# Fitting a nanobody to a Rothia DoxX family protein

The target, a DoxX family protein from an unclassified Rothia, or possibly one domain of it: MILSQLASRTALASIFLLGGKSQVENAEYIGGAVSSVAKKYNLLVEGTQVAKLSGITMATLGTTLALGLAPRTSAVVLAGMLVPTTVIGHPFWSMEDGAEKTNHTISAIKNLSIIGGLLHLATKK

The starting binder, a nanobody: EVQLVESGGGVVQPGGSLRLSCVASRIDYYLYHMAWYRQTPGNQRDWLATIDGDGGTYYADSVKGRFTVSRDNAKNTVYLQMNSLRPEDTALYYCRDRLLGYWGQGTLVTVSS

Predicted structure:
């Protein structure tokens, strides 16, 4: 029971540890996309700083999720963060039929599955 | 308002090469998921190539092996290298932002002997 809970939390956390690291390392590039999207909606943000903070947050909450420290809160925040991450990274709705759209659609569905696992963990009594 | 600006079009002989460029009109707009299209009169725009924000590239069968899409993030520019051009490649060429949906105005490529 305790081992399976640790395994589940660690498995769910793993992509956020990797993704958080990658987002910090590529913050200028990802931040550019964030700024471009924000400007479409009349928001002025420092995209690079937002990407860095987001990456650090993902890594931190992935760690707390894996360790079982405030795991419900960690899961909810991580699920919420995955929504804009998917929209920016995998805009399959704007792609032509073919390999590109298929790859991005699958990635978006995988992210939806991760959100489902996180929300289940957050709402489990 | 953001506008995408294509350049590098012109007249070239069959078998020749051209490199098209795509830039944004605003310095604070970042080219992330980008694609190239072309259009002949009376037809819909045909997808040619895509470069994703992570560097992944995809090509239509009609141009695979002849066209190469690339990017220079330092210049915030996306390129389409067109080699072994044929008369049927004559068209108006557009770049498109796949995330936000913006189109460029197009640059004309004419392949003629």

The site spans a helical stretch of the target from Tyr29 to Lys40 and a helix-loop-helix region from Val87 to His104. The nanobody meets it with its three binding loops, CDR1, CDR2 and CDR3, and part of its framework. Residues are numbered sequentially along each chain, not by an antibody scheme.

All structures and binding effects described here are computed rather than measured. Each variant is built on the best design so far and compared with it, and its replacements are carried forward only where stated.

## CDR2 and its neighbors around target Glu100

The first variant is Asp52Tyr + Arg98Tyr. Binder Asp52 hydrogen-bonds to target His104 but lies near the like charge of Glu100. Binder Arg98, in CDR3, forms salt bridges with target Glu96 and Glu100, hydrogen-bonds to Ser94 and rests on Met95. Predicted affinity is lower. Both tyrosines find surfaces to lie against, but the salt bridges are gone, and binder Thr50 loses its hold on target Glu100. Aromatic packing probably cannot replace a positive charge beside this acidic patch, though either replacement could contribute.

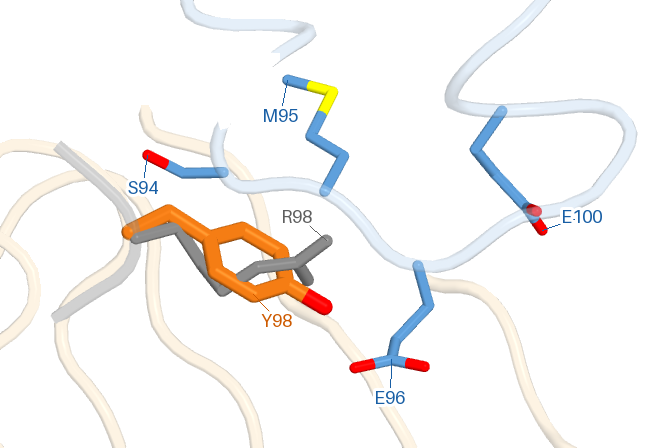
Arg98Tyr beside target Ser94, Met95, Glu96 and Glu100, with the old side chain in gray, the new one in orange and target residues in blue. Here and below, any dashes link polar atoms that lie close in one sampled model; the description keeps to bonds found in a majority of the models.

Asp52Phe + Tyr58Arg changes the same aspartate along with binder Tyr58, which lies against target Ala99 and Glu100 and hydrogen-bonds to Asn103. The pair is expected to reduce affinity. The variant cannot be placed reliably on the target, so its contacts offer no explanation.

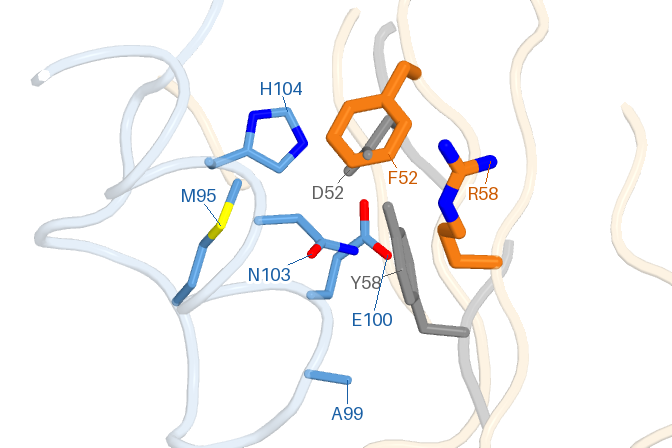
Asp52Phe + Tyr58Arg with target Met95, Ala99, Glu100, Asn103 and His104.

Tyr30Phe + Asp54Asn spans two loops. In CDR1, binder Tyr30 rests on target Tyr29 and Gly32 and hydrogen-bonds through its backbone to Ser36. In CDR2, Asp54 has no stable contact. Predicted binding is stronger, and both replacements are carried forward. Phe30 keeps the tyrosine's contacts, while Asn54 grazes target Gly89, His90 and His104. Binder His33 now packs against target Gly89, and binder Asp52 is no longer close to target Glu100. Less charge repulsion is a plausible reason, but neither replacement is tested alone.

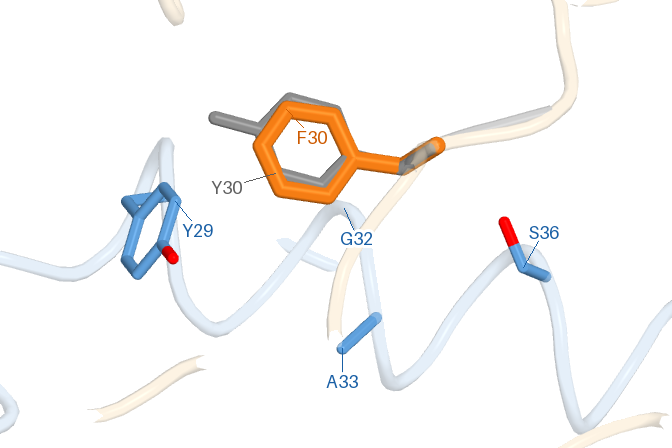
Tyr30Phe with target Tyr29, Gly32, Ala33 and Ser36.

Tyr58Ser puts a small polar side chain in place of the CDR2 ring that covers target Ala99 and Glu100. Predicted affinity is much lower. No dependable binding geometry emerges, but a likely cause is that serine, despite keeping a hydroxyl, has neither the reach nor the surface of tyrosine.

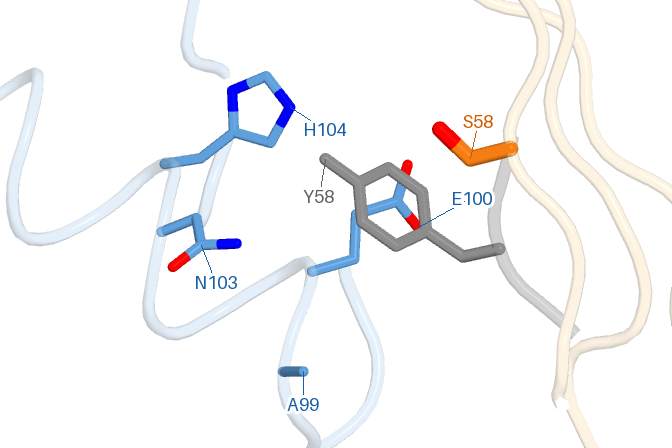
Tyr58Ser with target Ala99, Glu100, Asn103 and His104.

Tyr58Asp exchanges that same ring for a short acid. This is computed to be strongly unfavorable, again without a trustworthy structure. Repulsion from target Glu100 may play a part, but neutral serine also fares badly, so the missing ring is the simpler explanation.

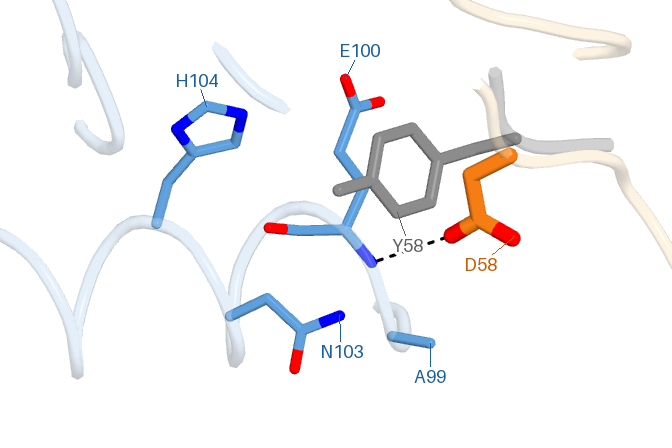
Tyr58Asp with target Ala99, Glu100, Asn103 and His104.

## CDR1 and CDR3 along the target's Tyr29 to Lys40 helix

Phe30Pro + Tyr102Phe replaces the binder ring on target Tyr29 and Gly32, together with a CDR3 tyrosine that only brushes target Lys40. Predicted binding is weaker. Pro30 still lies against the helix, but the backbone hydrogen bond to target Ser36 disappears. Phe102 has no lasting contact, and binder Leu100 slips off target Val37. Proline restricts the backbone and lacks an amide hydrogen, which could explain the lost bond, although its effect is not isolated.

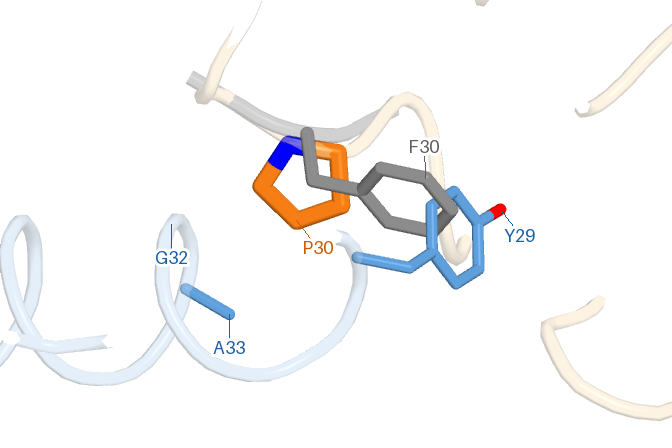
Phe30Pro with target Tyr29, Gly32 and Ala33, the old binder superimposed on the new pose.

Leu99Gly + Leu100Val alters adjacent CDR3 residues. Binder Leu99 nestles against target Val37, Ile88 and Pro91, while binder Leu100 covers target Ser36 and Val37 and makes a backbone hydrogen bond to Lys40. The change is expected to reduce affinity. Gly99 holds no steady contact, Val100 only skims target Lys40, and binder Trp47 and Arg98 also lose interactions. The leucines probably supply the nonpolar bulk needed where the two parts of the site meet.

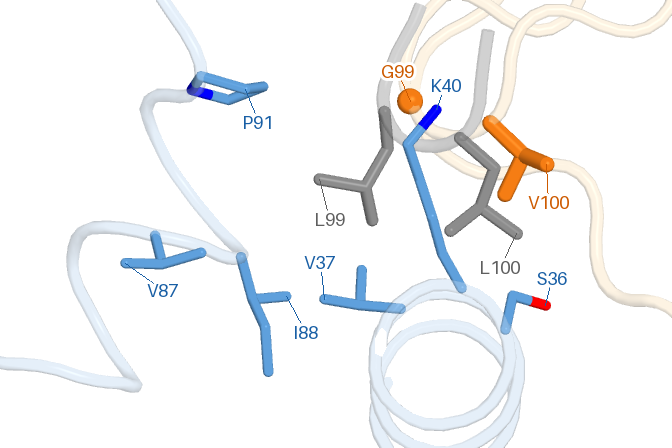
Leu99Gly + Leu100Val with target Ser36, Val37, Lys40, Val87, Ile88 and Pro91.

Leu99Met + Leu100Gly replaces the same leucines, this time leaving a long side chain at 99 and none at 100. Predicted binding is far weaker. The modelled complex is too uncertain to read, but methionine apparently cannot stand in for the pair, and glycine may also loosen the loop.

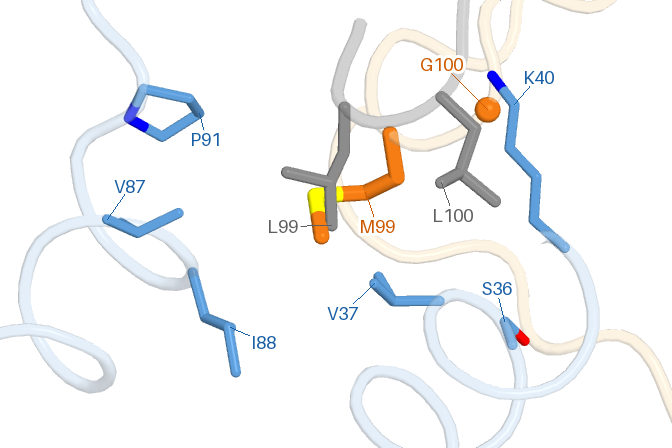
Leu99Met + Leu100Gly with target Ser36, Val37, Lys40, Val87, Ile88 and Pro91.

Leu100Met changes only the leucine over target Ser36 and Val37. Predicted affinity is lower. Methionine packs against target Val37 and Lys40 but gives up Ser36 and the backbone hydrogen bond to Lys40. Being hydrophobic seems insufficient here, and leucine's branched shape may seat the loop better.

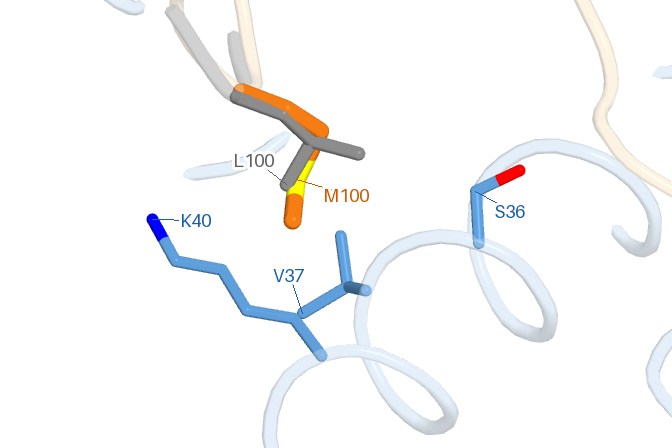
Leu100Met with target Ser36, Val37 and Lys40.

In CDR1, Phe30Ala + His33Pro replaces the ring on target Tyr29 and Gly32, plus a histidine that hydrogen-bonds to the backbone of target Ile88 and touches Gly89 and Pro91. The combination is computed to be highly unfavorable. It yields no reliable placement, so the cause is uncertain. Alanine offers little packing surface, and proline cannot reproduce histidine's hydrogen bond.

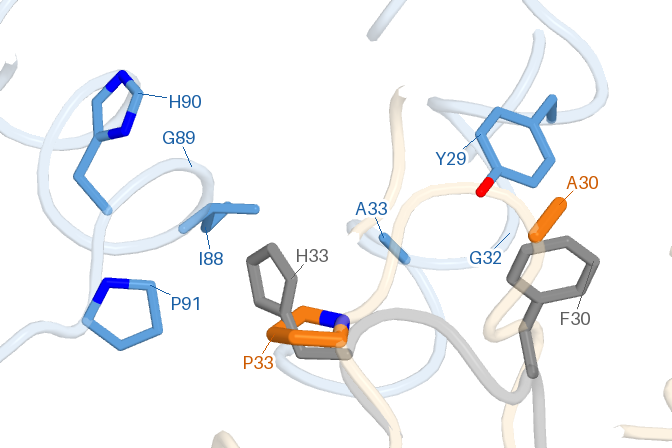
Phe30Ala + His33Pro superimposed on the earlier design's pose, with target Tyr29, Gly32, Ala33 and Ile88 to Pro91.

Phe30Tyr + Tyr32Phe restores the hydroxyl at binder position 30 and removes it from Tyr32, whose ring meets target Tyr29, Ala33 and Ile88. Predicted affinity is about the same, and the variant is not kept. Phe32 preserves that packing, while Tyr30 retains target Gly32 and Ser36 but no longer rests on target Tyr29. The rings seem to matter more than their hydroxyls, unless opposing effects cancel.

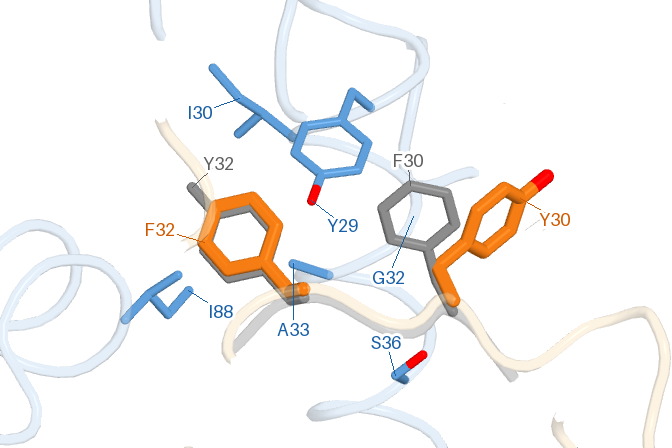
Phe30Tyr + Tyr32Phe with target Tyr29, Ile30, Gly32, Ala33, Ser36 and Ile88.

## Around target Ser36, Lys39 and Lys40

Tyr29Asp replaces the binder's own Tyr29, a CDR1 residue that leans on target Ser36. It is expected to enhance affinity and becomes part of the best design so far. Asp29 forms a salt bridge with target Lys39, as binder Asp28 already does. That charge pairing appears to outweigh both the lost ring contact and the loss of packing between binder Leu99 and target Pro91.

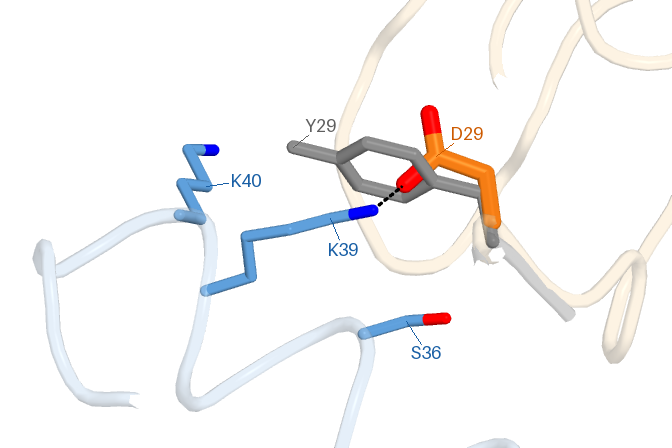
Binder Tyr29Asp with target Ser36, Lys39 and Lys40.

Arg26Leu removes a positive charge in CDR1 that sits near target Lys39, itself positive. Predicted binding is essentially unchanged, so the arginine stays. Leu26 makes only glancing contact with the lysine, and binder Leu99 regains target Pro91. The apparent repulsion probably costs little, perhaps because both long side chains can bend away into water.

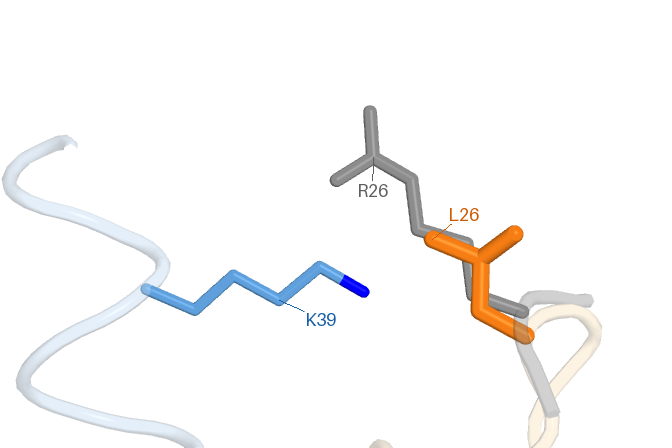
Arg26Leu with target Lys39.

Leu100Gln introduces a polar amide where the CDR3 leucine now lies across target Ser36, Val37 and Lys40. The replacement is computed to be unfavorable. Glutamine keeps only the Ser36 contact, and the backbone hydrogen bond to Lys40 is lost. As with methionine, the flexible side chain seems a poorer fit than leucine, and an amide is ill suited to the nonpolar Val37.

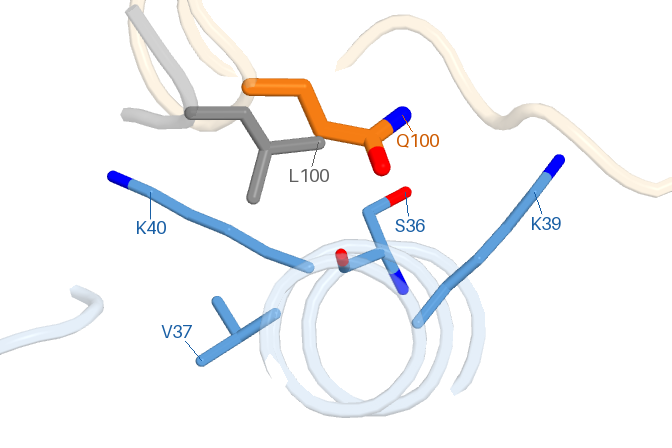
Leu100Gln with target Ser36, Val37, Lys39 and Lys40.

Asp28Trp + Phe30Asn exchanges a binder acid paired with target Lys39 and the binder ring on target Tyr29 and Gly32. Predicted affinity is lower. Trp28 finds no stable partner, Asn30 keeps only the backbone bond to target Ser36, and binder Leu100 loses its bond to target Lys40. Binder Tyr32, His33 and Arg71 gain contacts, but these apparently do not make up for the missing salt bridge and ring packing.

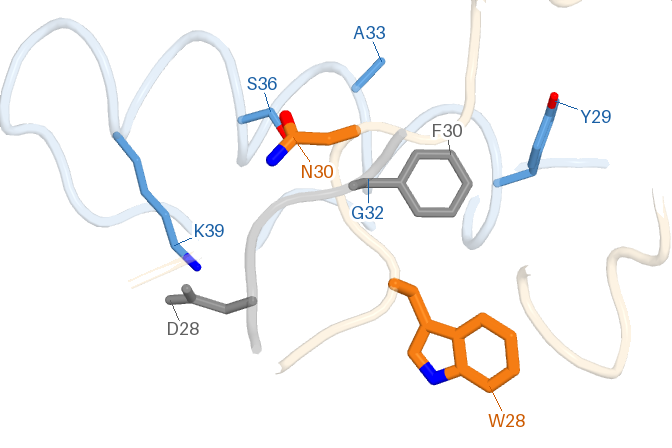
Asp28Trp + Phe30Asn with target Tyr29, Gly32, Ala33, Ser36 and Lys39.

## Across CDR2 and CDR1

Gly56His adds a side chain at a CDR2 position with no steady contact to the target. Predicted binding is stronger, and the histidine is carried forward. His56 does not engage the target either, but binder His33 gains a hydrogen bond to the backbone of target Gly89, and binder Leu99 again reaches target Pro91. Replacing a flexible glycine may steady the loop, though no direct contact explains the result.

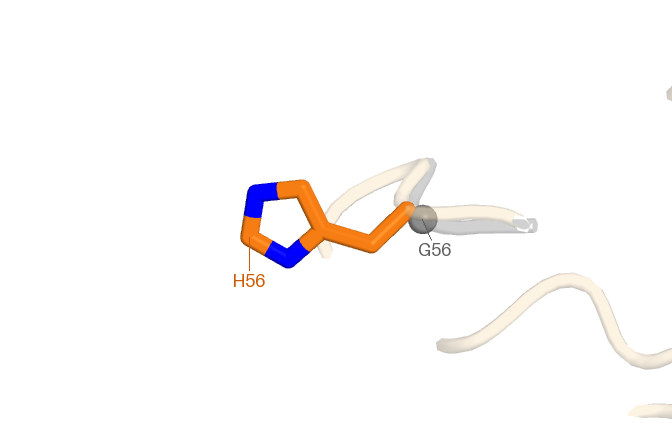
Gly56His, with no target residue near enough to be drawn.

Arg26Lys + Tyr32Leu keeps a positive charge near target Lys39 and replaces the binder ring against target Tyr29, Ala33 and Ile88. It is expected to reduce affinity sharply. Lys26 has no lasting contact, and Leu32 keeps target Tyr29 and Ala33 but misses Ile88. Elsewhere, binder Asp52 is again near target Glu100, binder Arg98 loses a hydrogen bond and binder Arg71 gains one. Since position 26 tolerates other side chains, the likelier cause is losing a ring that spans both parts of the site, though the pair does not prove it.

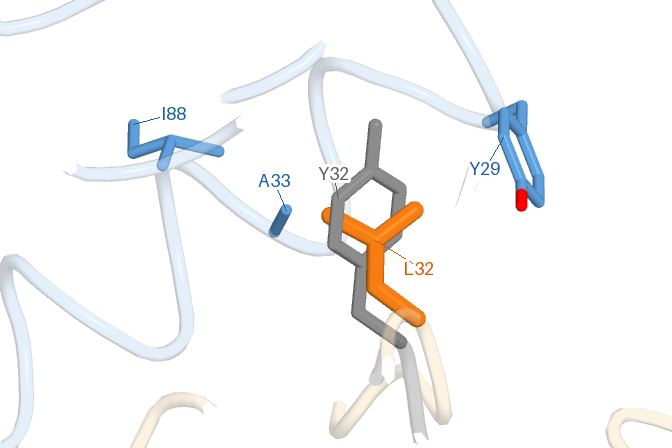
Tyr32Leu with target Tyr29, Ala33 and Ile88.

Arg26Thr puts a small, neutral side chain in place of the arginine near target Lys39. Predicted affinity hardly moves, and the replacement is not kept. Thr26 hydrogen-bonds to the lysine, but such a bond may be worth little more than the ones to water that it displaces.

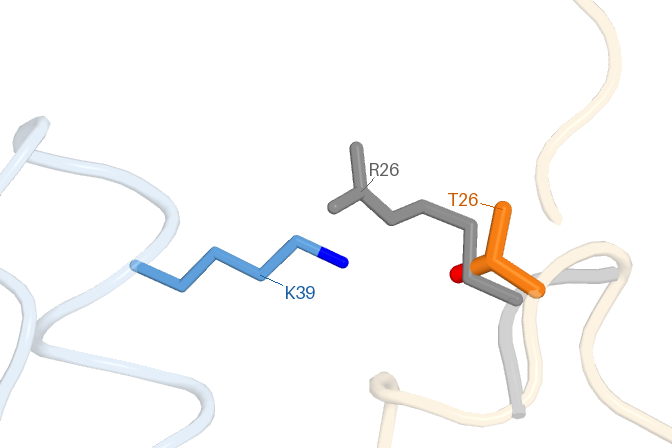
Arg26Thr with target Lys39.

## The whole interface

The best design overall carries Tyr29Asp + Tyr30Phe + Asp54Asn + Gly56His: EVQLVESGGGVVQPGGSLRLSCVASRIDDFLYHMAWYRQTPGNQRDWLATIDGNGHTYYADSVKGRFTVSRDNAKNTVYLQMNSLRPEDTALYYCRDRLLGYWGQGTLVTVSS

Its predicted binding is much stronger than that of the starting nanobody, with moderate confidence in the modelled interface.

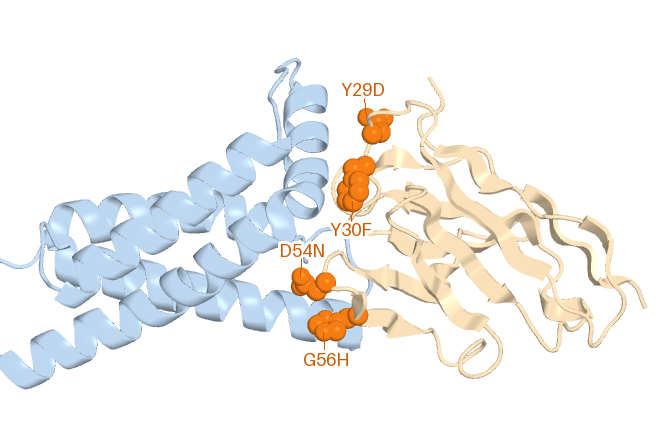
The final complex, with the target in pale blue, the binder in pale orange and side chains that differ from the start as orange spheres.

The predictions favor a binder with a nonpolar center and matching charges on either side. In the center, leucines at binder positions 99 and 100 cover target Val37 and its surroundings. Aromatic rings at binder positions 30 and 32 lie along the helix, the latter also reaching target Ile88, and either phenylalanine or tyrosine appears acceptable. Binder His33 adds hydrogen bonds to the target backbone, though its contribution is never tested alone.

On one side, target Lys39 favors acidic partners at binder positions 28 and 29. On the other, target Glu96 and Glu100 appear to favor binder Arg98, with the ring of binder Tyr58 covering target Ala99 and Glu100. At the binder's margins, position 26 is tolerant, histidine is preferred to glycine at 56, and neutral Asn54 belongs to a favorable pair.

The predictions argue against giving up the ring at 58 or exchanging Leu100, even for another hydrophobic residue. Paired replacements also caution against proline at 30 or 33, glycine at 99 or 100, nonaromatic residues at 30 or 32, and trading the salt bridges at 28 or 98 for aromatic bulk.